A binder for this EPS-associated transcriptional regulator, a MarR family protein from Litoreibacter albidus, faced a surface of mixed chemistry. Arginines and polar side chains lay among tyrosines and aliphatic groups, spread over helices, strands and loops. Covering such a surface removes water from all of them, so a partner has to balance nonpolar packing against the needs of the charges and hydrogen-bonding groups it buries.

The target sequence was: MTRSQIHEDMHFRILRLLQENPEMSQRDLAKAVGVSVGRMNYVLGALVDKGLVKLGNFTAAKDKRRYAYVLTPQGIAKRAALTRSFLARKMAEYEALREEIEAIKRDNERHDQQASRSIQKEI

The starting design, a 68-residue minibinder, was: MTEKEKEFREIAIKYAEENREEIERGKREDAEALGEDPDNLDFTEQQLYLFGFFMLFDDGYYDKFFSQ

Backbone model:
């Protein structure tokens, strides 16, 4: 994977998680993505700087942390664009793995067939 | 920005400075994952503020500070 794809994959996962689970803390996000809290904090800051995520409205909230990390309209659009790219790459990875497994299975079947033929030819 | 908001900003930056090893670890990890220079650990004031803000927000301190 290229450096750009690694960035985009992580950004996609964060934006998707926040859009689907607006109450997640950065600690929850870090666990779900599989990165350190420090790294999640840094990347989340970058998303805010890019205008893709905004900080929640604290004065209107009734002691609740709802929508603390909220996607902007720009962030929703970015997530949608990244969805297509992310899915295309993951589908390609899945198909490549599936083909490798099938090739290994065919090789194993040829070995089994040869062993069976050798046994059958014994008198 | 209100005086209370200015005060919270200063608290968040101080928190980030007191926990600088954590923020540096996070930036280094991200740089290593991207093949960038892991030793570039300079931070703008805005980056320090956001680090402190997110930690204090997650811990409930922001809500307590502005509710009291």
């Amino acid at each position: 994977m290229t450096r750009s794809q690694i960035h985009e994959d992580m950004h996609f996962r964060i934006l998707r998680l926040l859009q689907e689970n607006p109450e997640m803390s950065q600690r929850d996000l870090a666990k779900a993505v599989g990165v350190s809290v420090g790294r999640m904090n840094y990347v989340l800051g970058a998303l805010v700087d890019k205008g893709l995520v905004k900080l929640g409205n604290f004065t209107a909230a009734k002691d609740k942390r709802r929508y603390a990390y909220v996607l902007t309209p720009q962030g929703i659009a970015k997530r949608a664009a990244l969805t297509r790219s992310f899915l295309a790459r993951k589908m390609a990875e899945y198909e490549a793995l599936r083909e490798e497994i099938e090739a290994i299975k065919r090789d194993n079947e040829r070995h089994d067939q040869q062993a069976s033929r050798s046994i059958q030819k014994e008198i | 920005m209100t005086e209370k908001e200015k005060e919270f900003r200063e608290i968040a930056i101080k928190y980030a400075e007191e926990n600088r090893e954590e923020i540096e670890r996070g930036k280094r990890e991200d740089a290593e994952a991207l093949g960038e220079d892991p030793d570039n650990l300079d931070f703008t004031e805005q980056q320090l503020y956001l680090f402190g803000f997110f930690m204090l927000f997650d811990d409930g301190y922001y809500d307590k500070f502005f509710s009291q």

All structures and effects described here came from computational prediction and may not reflect real binding. In the starting model, the binder's first helix lay against target H7, R39 and Y42, while its second ran across target N41, G45 and L55 and reached Q26, R27 and R65. Each trial made one mutation in the current lead, which at first was this starting design.

The first variant carried D to Y at position 30 and was predicted to be a weaker binder than the current lead. Binder D30, in the first helix, had formed a salt bridge with target R39 and packed against R39 and Y42. The tyrosine variant could not be placed reliably on the target, so its contacts were unknown. A large ring may have been hard to fit where a short polar group had sat.

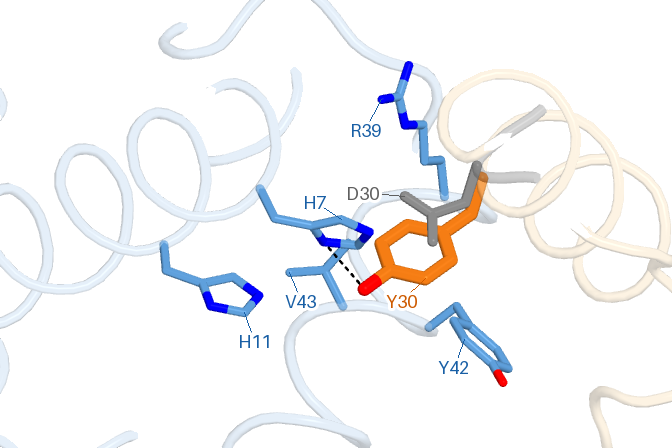
D to Y at position 30, with the old side chain in gray, the new one in orange, and target H7, H11, R39, Y42 and V43 in blue. Only one of the repeated predictions is pictured each time, with dashes for its possible hydrogen bonds; some don't hold up in repeat predictions, and the text doesn't count them.

For D to N at the same position, the predicted change in binding was negligible. Asparagine replaced the salt bridge with a hydrogen bond to target R39 and kept the packing on R39 and Y42, although binder F51 lost a backbone hydrogen bond to target N41 and binder D58 its packing on target Q26. Size and polarity apparently mattered more here than formal charge. The lead kept its aspartate.

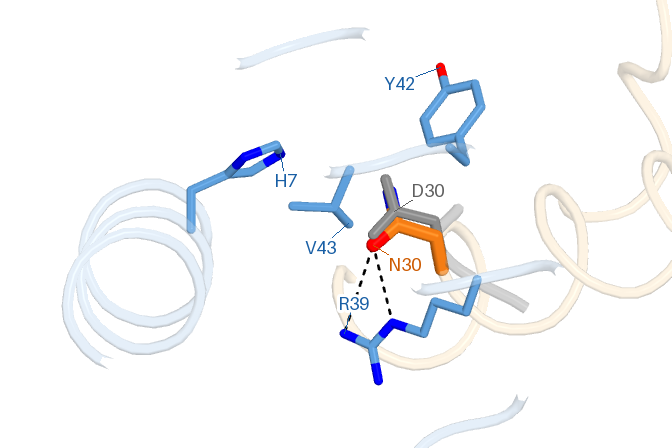
D to N at position 30, with target H7, R39, Y42 and V43.

Changing K to Y at position 27 seemed to diminish the predicted affinity. Binder K27, also in the first helix, had rested against target Y42, as the methylene chain of a lysine often does on an aromatic ring. With tyrosine in its place, the model gave no dependable arrangement of the complex, and so no evidence that the rings could pair.

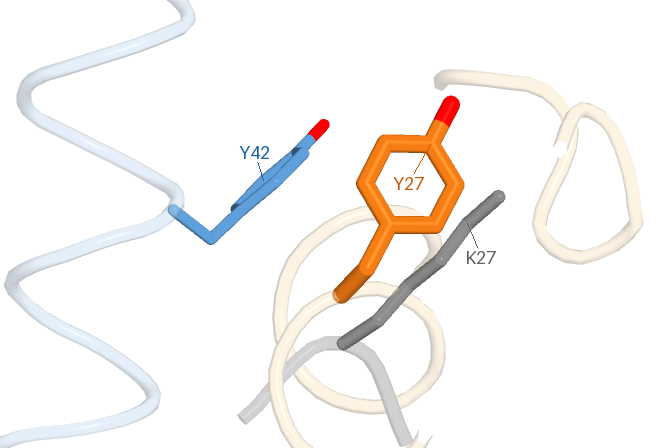
K to Y at position 27, beside target Y42.

Against the target, the form with K to M at position 27 was predicted to perform worse than the current lead. Methionine offered a flexible, unbranched chain much like the one that had lain on target Y42, yet the binding geometry again became uncertain. This suggested that lysine's charged end contributed something beyond packing.

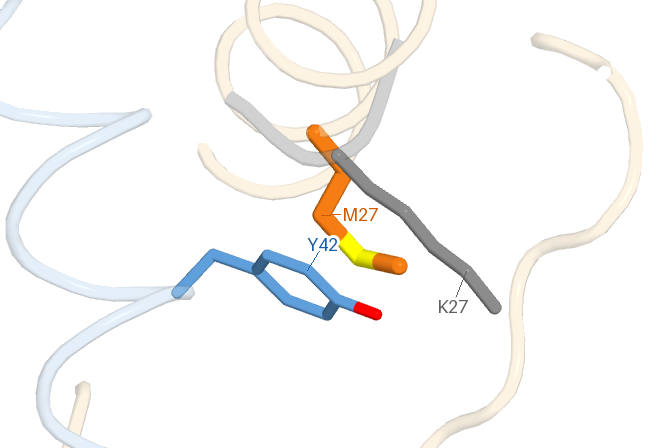
K to M at position 27, beside target Y42.

A variant with A to V at position 33 was computed to be neither stronger nor weaker than the current lead. Binder A33, in the first helix, had only grazed target R39, and valine made no persistent contact with the target. The extra methyl groups evidently found little to do, and the mutation was not kept.

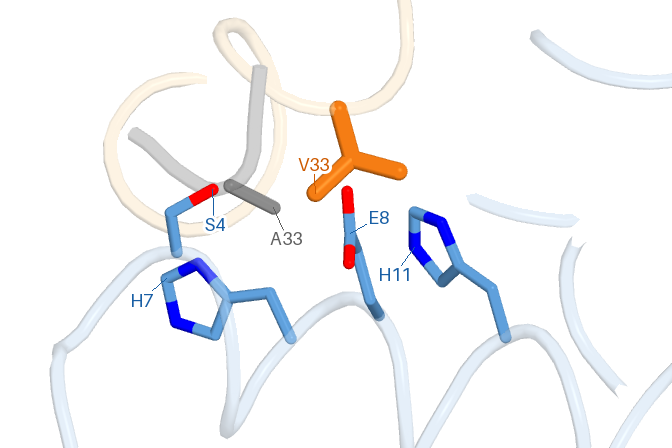
A to V at position 33, with the old binder laid onto the new pose and target S4, H7, E8 and H11 drawn.

With F to Q at position 51, the predicted change in binding was a large increase. Binder F51, in the second helix, had packed on target N41 and hydrogen-bonded to it through its own backbone. Glutamine kept the packing and formed a hydrogen bond to the backbone of N41, suggesting that an amide suited this polar spot better than a phenyl ring.

The wider interface shifted too. Binder L50 gained packing on target V48, and binder D58 a salt bridge with target R27, while binder E22, E29 and F54 lost their packing on target G38, R39 and L55, respectively. This variant became the current lead.

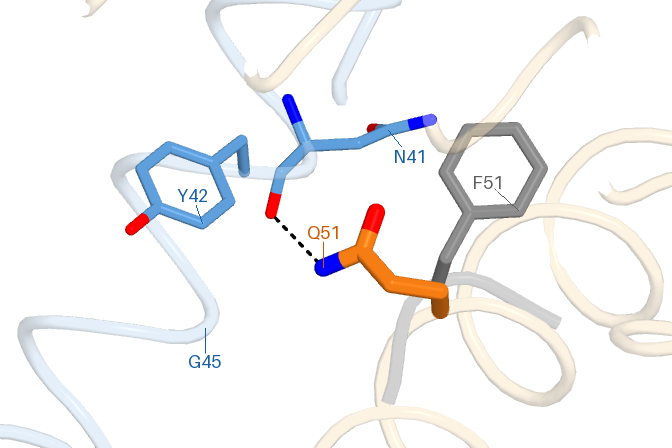
F to Q at position 51, with target N41, Y42 and G45.

Changing E to H at position 5 seemed to diminish the predicted affinity sharply. Neither residue at this first-helix position made a lasting contact with the target, so the contacts did not explain the loss. An effect on the binder's own helix or overall charge was possible.

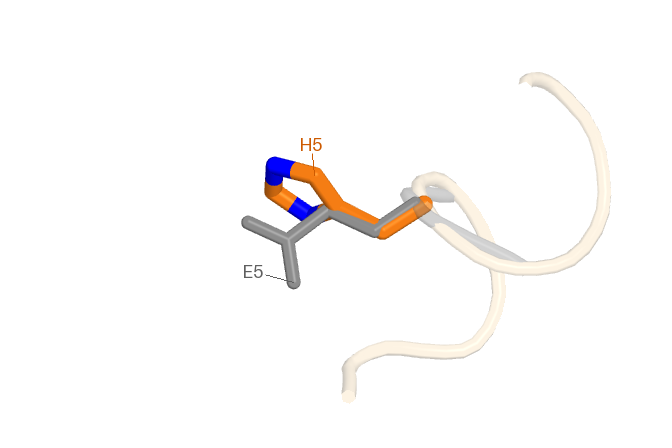
E to H at position 5, with the old binder laid onto the new pose and no target residue close enough to be drawn.

The form with E to L at position 29 was predicted to perform far worse than the current lead. Binder E29, in the first helix, had hydrogen-bonded to S36 in a target loop, which a leucine side chain cannot do. The variant had no trustworthy bound geometry, however, so the loss could not be pinned on that bond.

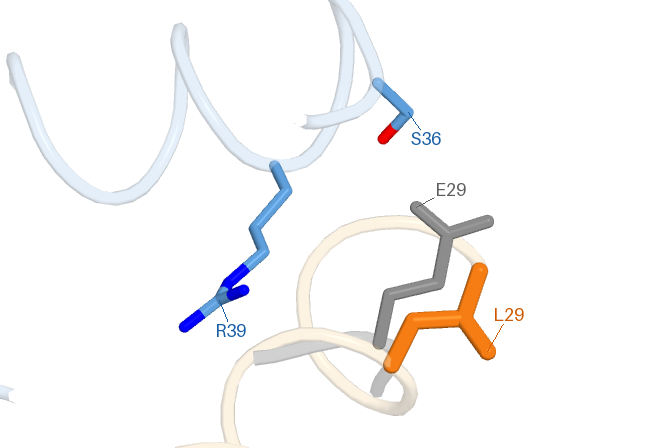
E to L at position 29, with the variant laid onto the earlier design's pose and target S36 and R39 drawn.

A variant with Q to K at position 47 was predicted to be much the weaker binder. Binder Q47, in the second helix, had made only glancing contact with target D49. Lysine might in principle have paired with that carboxylate, but the complex could not be modelled with confidence. A nearby opposite charge was no guarantee of a useful salt bridge.

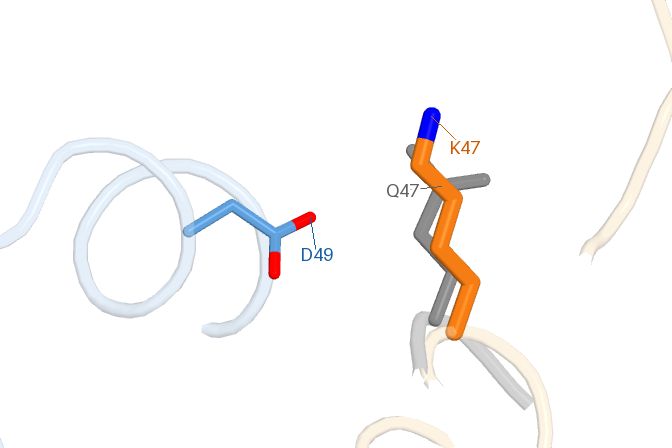
Q to K at position 47, beside target D49.

For K to I at position 27, the computed change in binding was a large decrease. The lysine had still been lying on target Y42, and the isoleucine variant found no convincing placement. Aromatic, flexible and branched replacements had now all fared worse. Each removed the positive charge, a plausible common cause, though their contacts could not be examined.

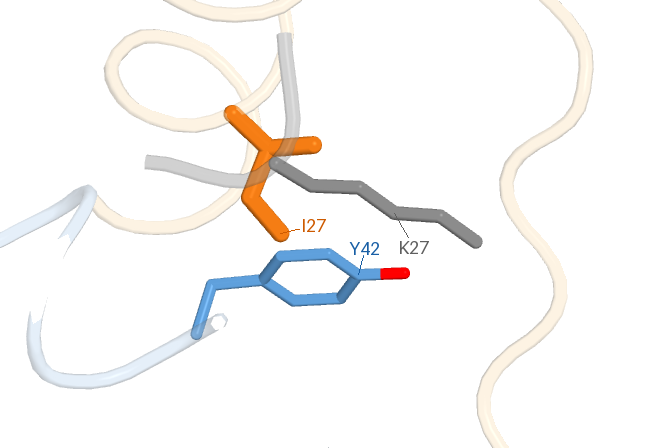
K to I at position 27, with the variant laid onto the earlier design's pose beside target Y42.

Changing L to A at position 34 seemed to enhance the predicted affinity. Binder L34, in the first helix, had packed on target H7 and made a backbone hydrogen bond to target R3. Alanine gave up that bond but kept the packing. Meanwhile binder D30 gained a hydrogen bond and packing with H7, and binder E29 regained its packing on target R39. The smaller side chain may have let the helix settle more closely, and the mutation was carried forward in the new lead.

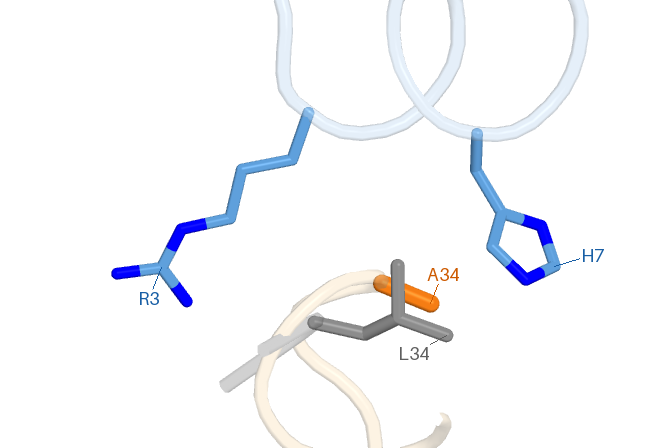
L to A at position 34, with target R3 and H7.

In this background, the form with D to Y at position 30 was predicted to perform far worse than the current lead. Binder D30 now sat among target H7, R39, Y42 and V43, hydrogen-bonded to the histidine and salt-bridged to the arginine. Tyrosine once more left the pose unresolved, consistent with a confined site that accepted aspartate or asparagine but lacked room for a ring.

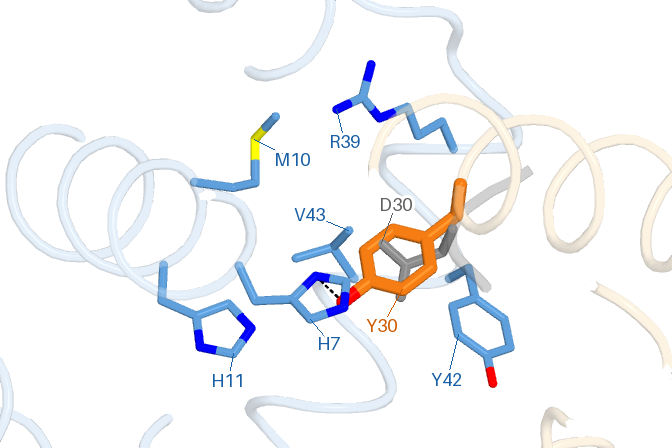
D to Y at position 30, with target H7, M10, H11, R39, Y42 and V43.

A variant with F to L at position 53 was predicted to bind more weakly than the current lead. Both residues packed from the binder's second helix onto L55 in a target strand, but the surrounding contacts rearranged. Binder L50 lost target G45 and gained D49, and binder F54 lost target N41. Binder Q51 traded its bond to the backbone of target N41 for bonds to that residue's side chain and the backbone of Y42. The broader phenyl ring may have seated the helix better.

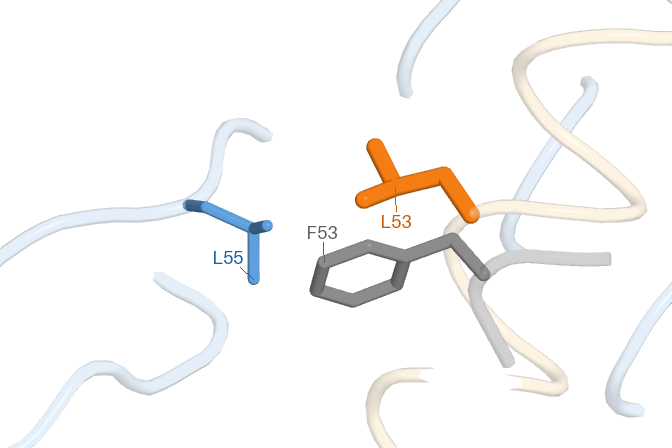
F to L at position 53, beside target L55.

For F to A at position 57, the predicted change in binding was an increase. Binder F57, in the second helix, had packed on Y67 in a target loop. Alanine retained the contact and added a hydrogen bond to Y67 through its own backbone. Binder D63 also gained a hydrogen bond to the backbone of target R66, and binder Q51 and D58 picked up packing on target N41 and Q26, respectively. Removing the ring probably allowed a closer approach to the loop. This variant became the current lead.

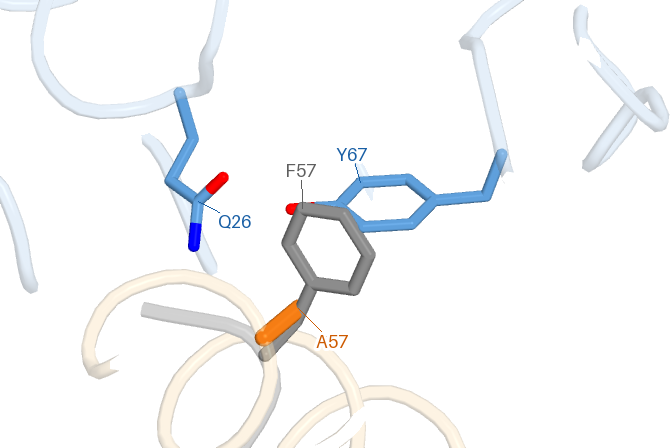
F to A at position 57, with target Q26 and Y67.

Changing E to L at position 29 in this lead seemed to leave the predicted affinity intact. Leucine lost the hydrogen bond to target S36 but preserved the packing on target R39. The same mutation had been very costly before the alanines arrived at binder positions 34 and 57, so the improved interface may have depended less on this bond. With nothing gained, glutamate stayed.

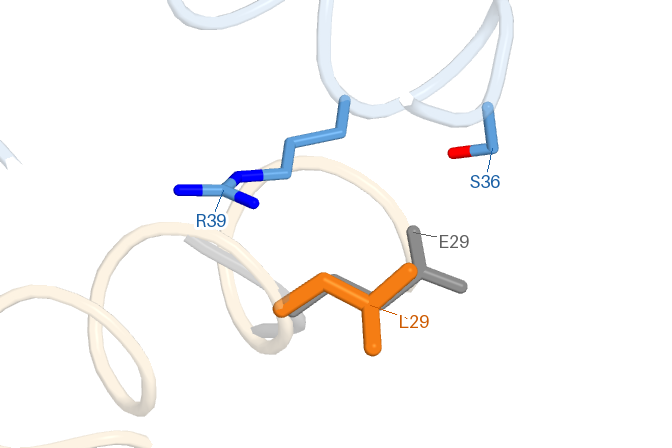
E to L at position 29, with target S36 and R39.

The form with D to Y at position 58 was predicted to perform far worse than the current lead. Binder D58, in the second helix, had packed on target Q26 and R27 and formed a salt bridge with the arginine. No reliable complex emerged with tyrosine. Lost charge pairing and added bulk were both reasonable explanations, and this trial could not separate them.

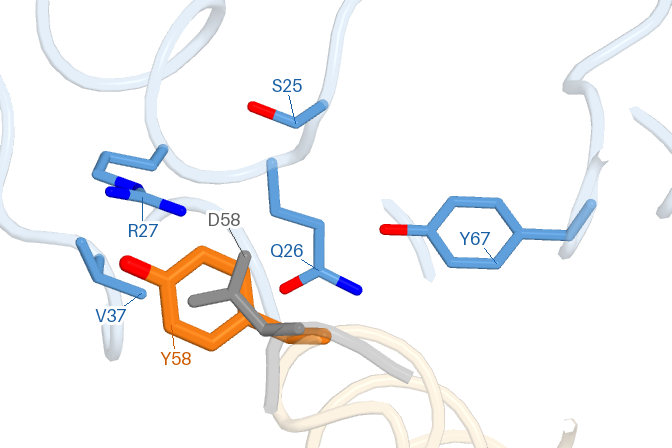
D to Y at position 58, with target S25, Q26, R27, V37 and Y67.

A variant with F to L at position 53, now built on the lead containing A57, was predicted to be the weaker binder. Binder F53 had come to span target L55 and Y67, whereas leucine reached only L55. Binder Y62 also lost its packing on target R66 and Y67, and new packing of binder E36 on target R3 apparently did not compensate. In both backgrounds, the aromatic ring seemed the better fit.

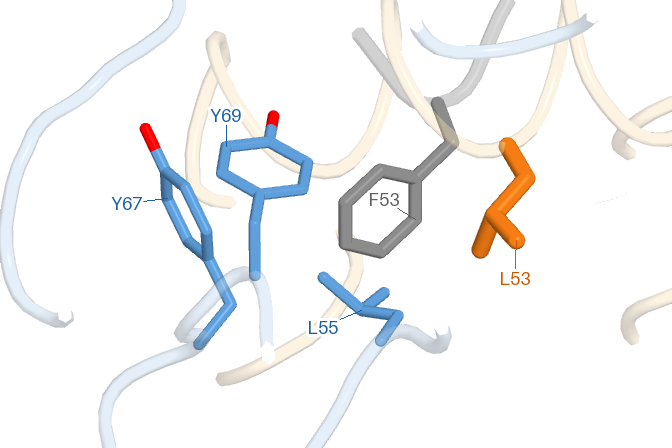
F to L at position 53, with target L55, Y67 and Y69.

For Q to I at position 51, the predicted change in binding was a decrease. Isoleucine packed on target Y42, giving up glutamine's packing on target N41 and its hydrogen bond to that backbone. Binder L50 and F54 gained some packing, but binder Q47 lost a hydrogen bond to target D49 and binder D58 its contact with target Q26. Glutamine had thus outperformed both phenylalanine and isoleucine, which pointed to the value of a side chain able to hydrogen-bond here.

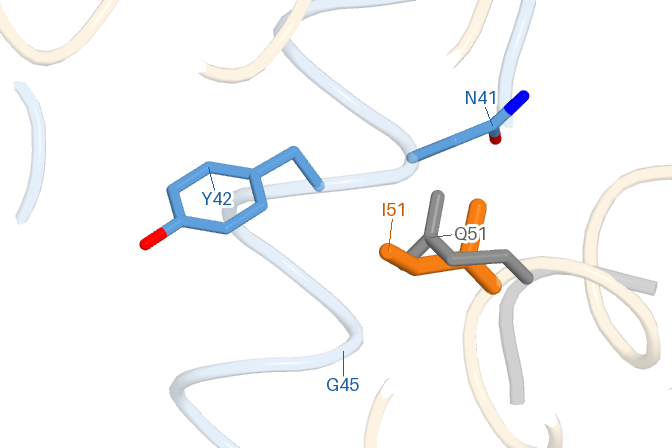
Q to I at position 51, with target N41, Y42 and G45.

The best design overall combined F to Q at position 51, L to A at position 34 and F to A at position 57. It was predicted to bind far better than the starting design, with a confidently modelled interface.

Its sequence was: MTEKEKEFREIAIKYAEENREEIERGKREDAEAAGEDPDNLDFTEQQLYLQGFFMLADDGYYDKFFSQ

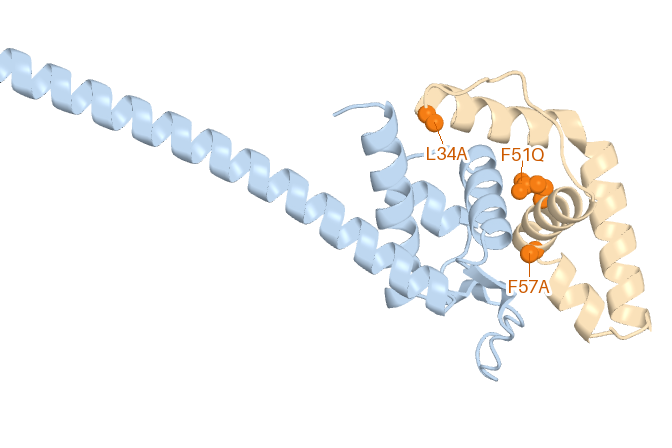
The whole final complex, with the target in pale blue, the binder in pale orange, and side chains that differ from the start as orange spheres.

On the binder's first helix, the predictions favored lysine at position 27 against target Y42, a short polar residue at 30 beside target H7 and R39, and alanine over leucine at 34 against H7. On the second helix, they favored glutamine at 51 for the backbone of target N41, phenylalanine at 53 over target L55 and Y67, alanine at 57 against Y67, and aspartate at 58 beside target R27. Binder L50 and F54 supplied packing around target G45, and binder Y62 and D63 engaged the target loop from R65 to Y67, though none of these was varied.

The predictions disfavored tyrosine at binder positions 30 and 58, hydrophobic replacements at 27 and 51, leucine at 53, lysine at 47 and, for reasons the contacts did not reveal, histidine at 5. Leucine at 29 was tolerated only in the later background. Overall, the modelled site favored polar side chains where they could meet a partner, and small ones where extra bulk appeared to hold the binder away.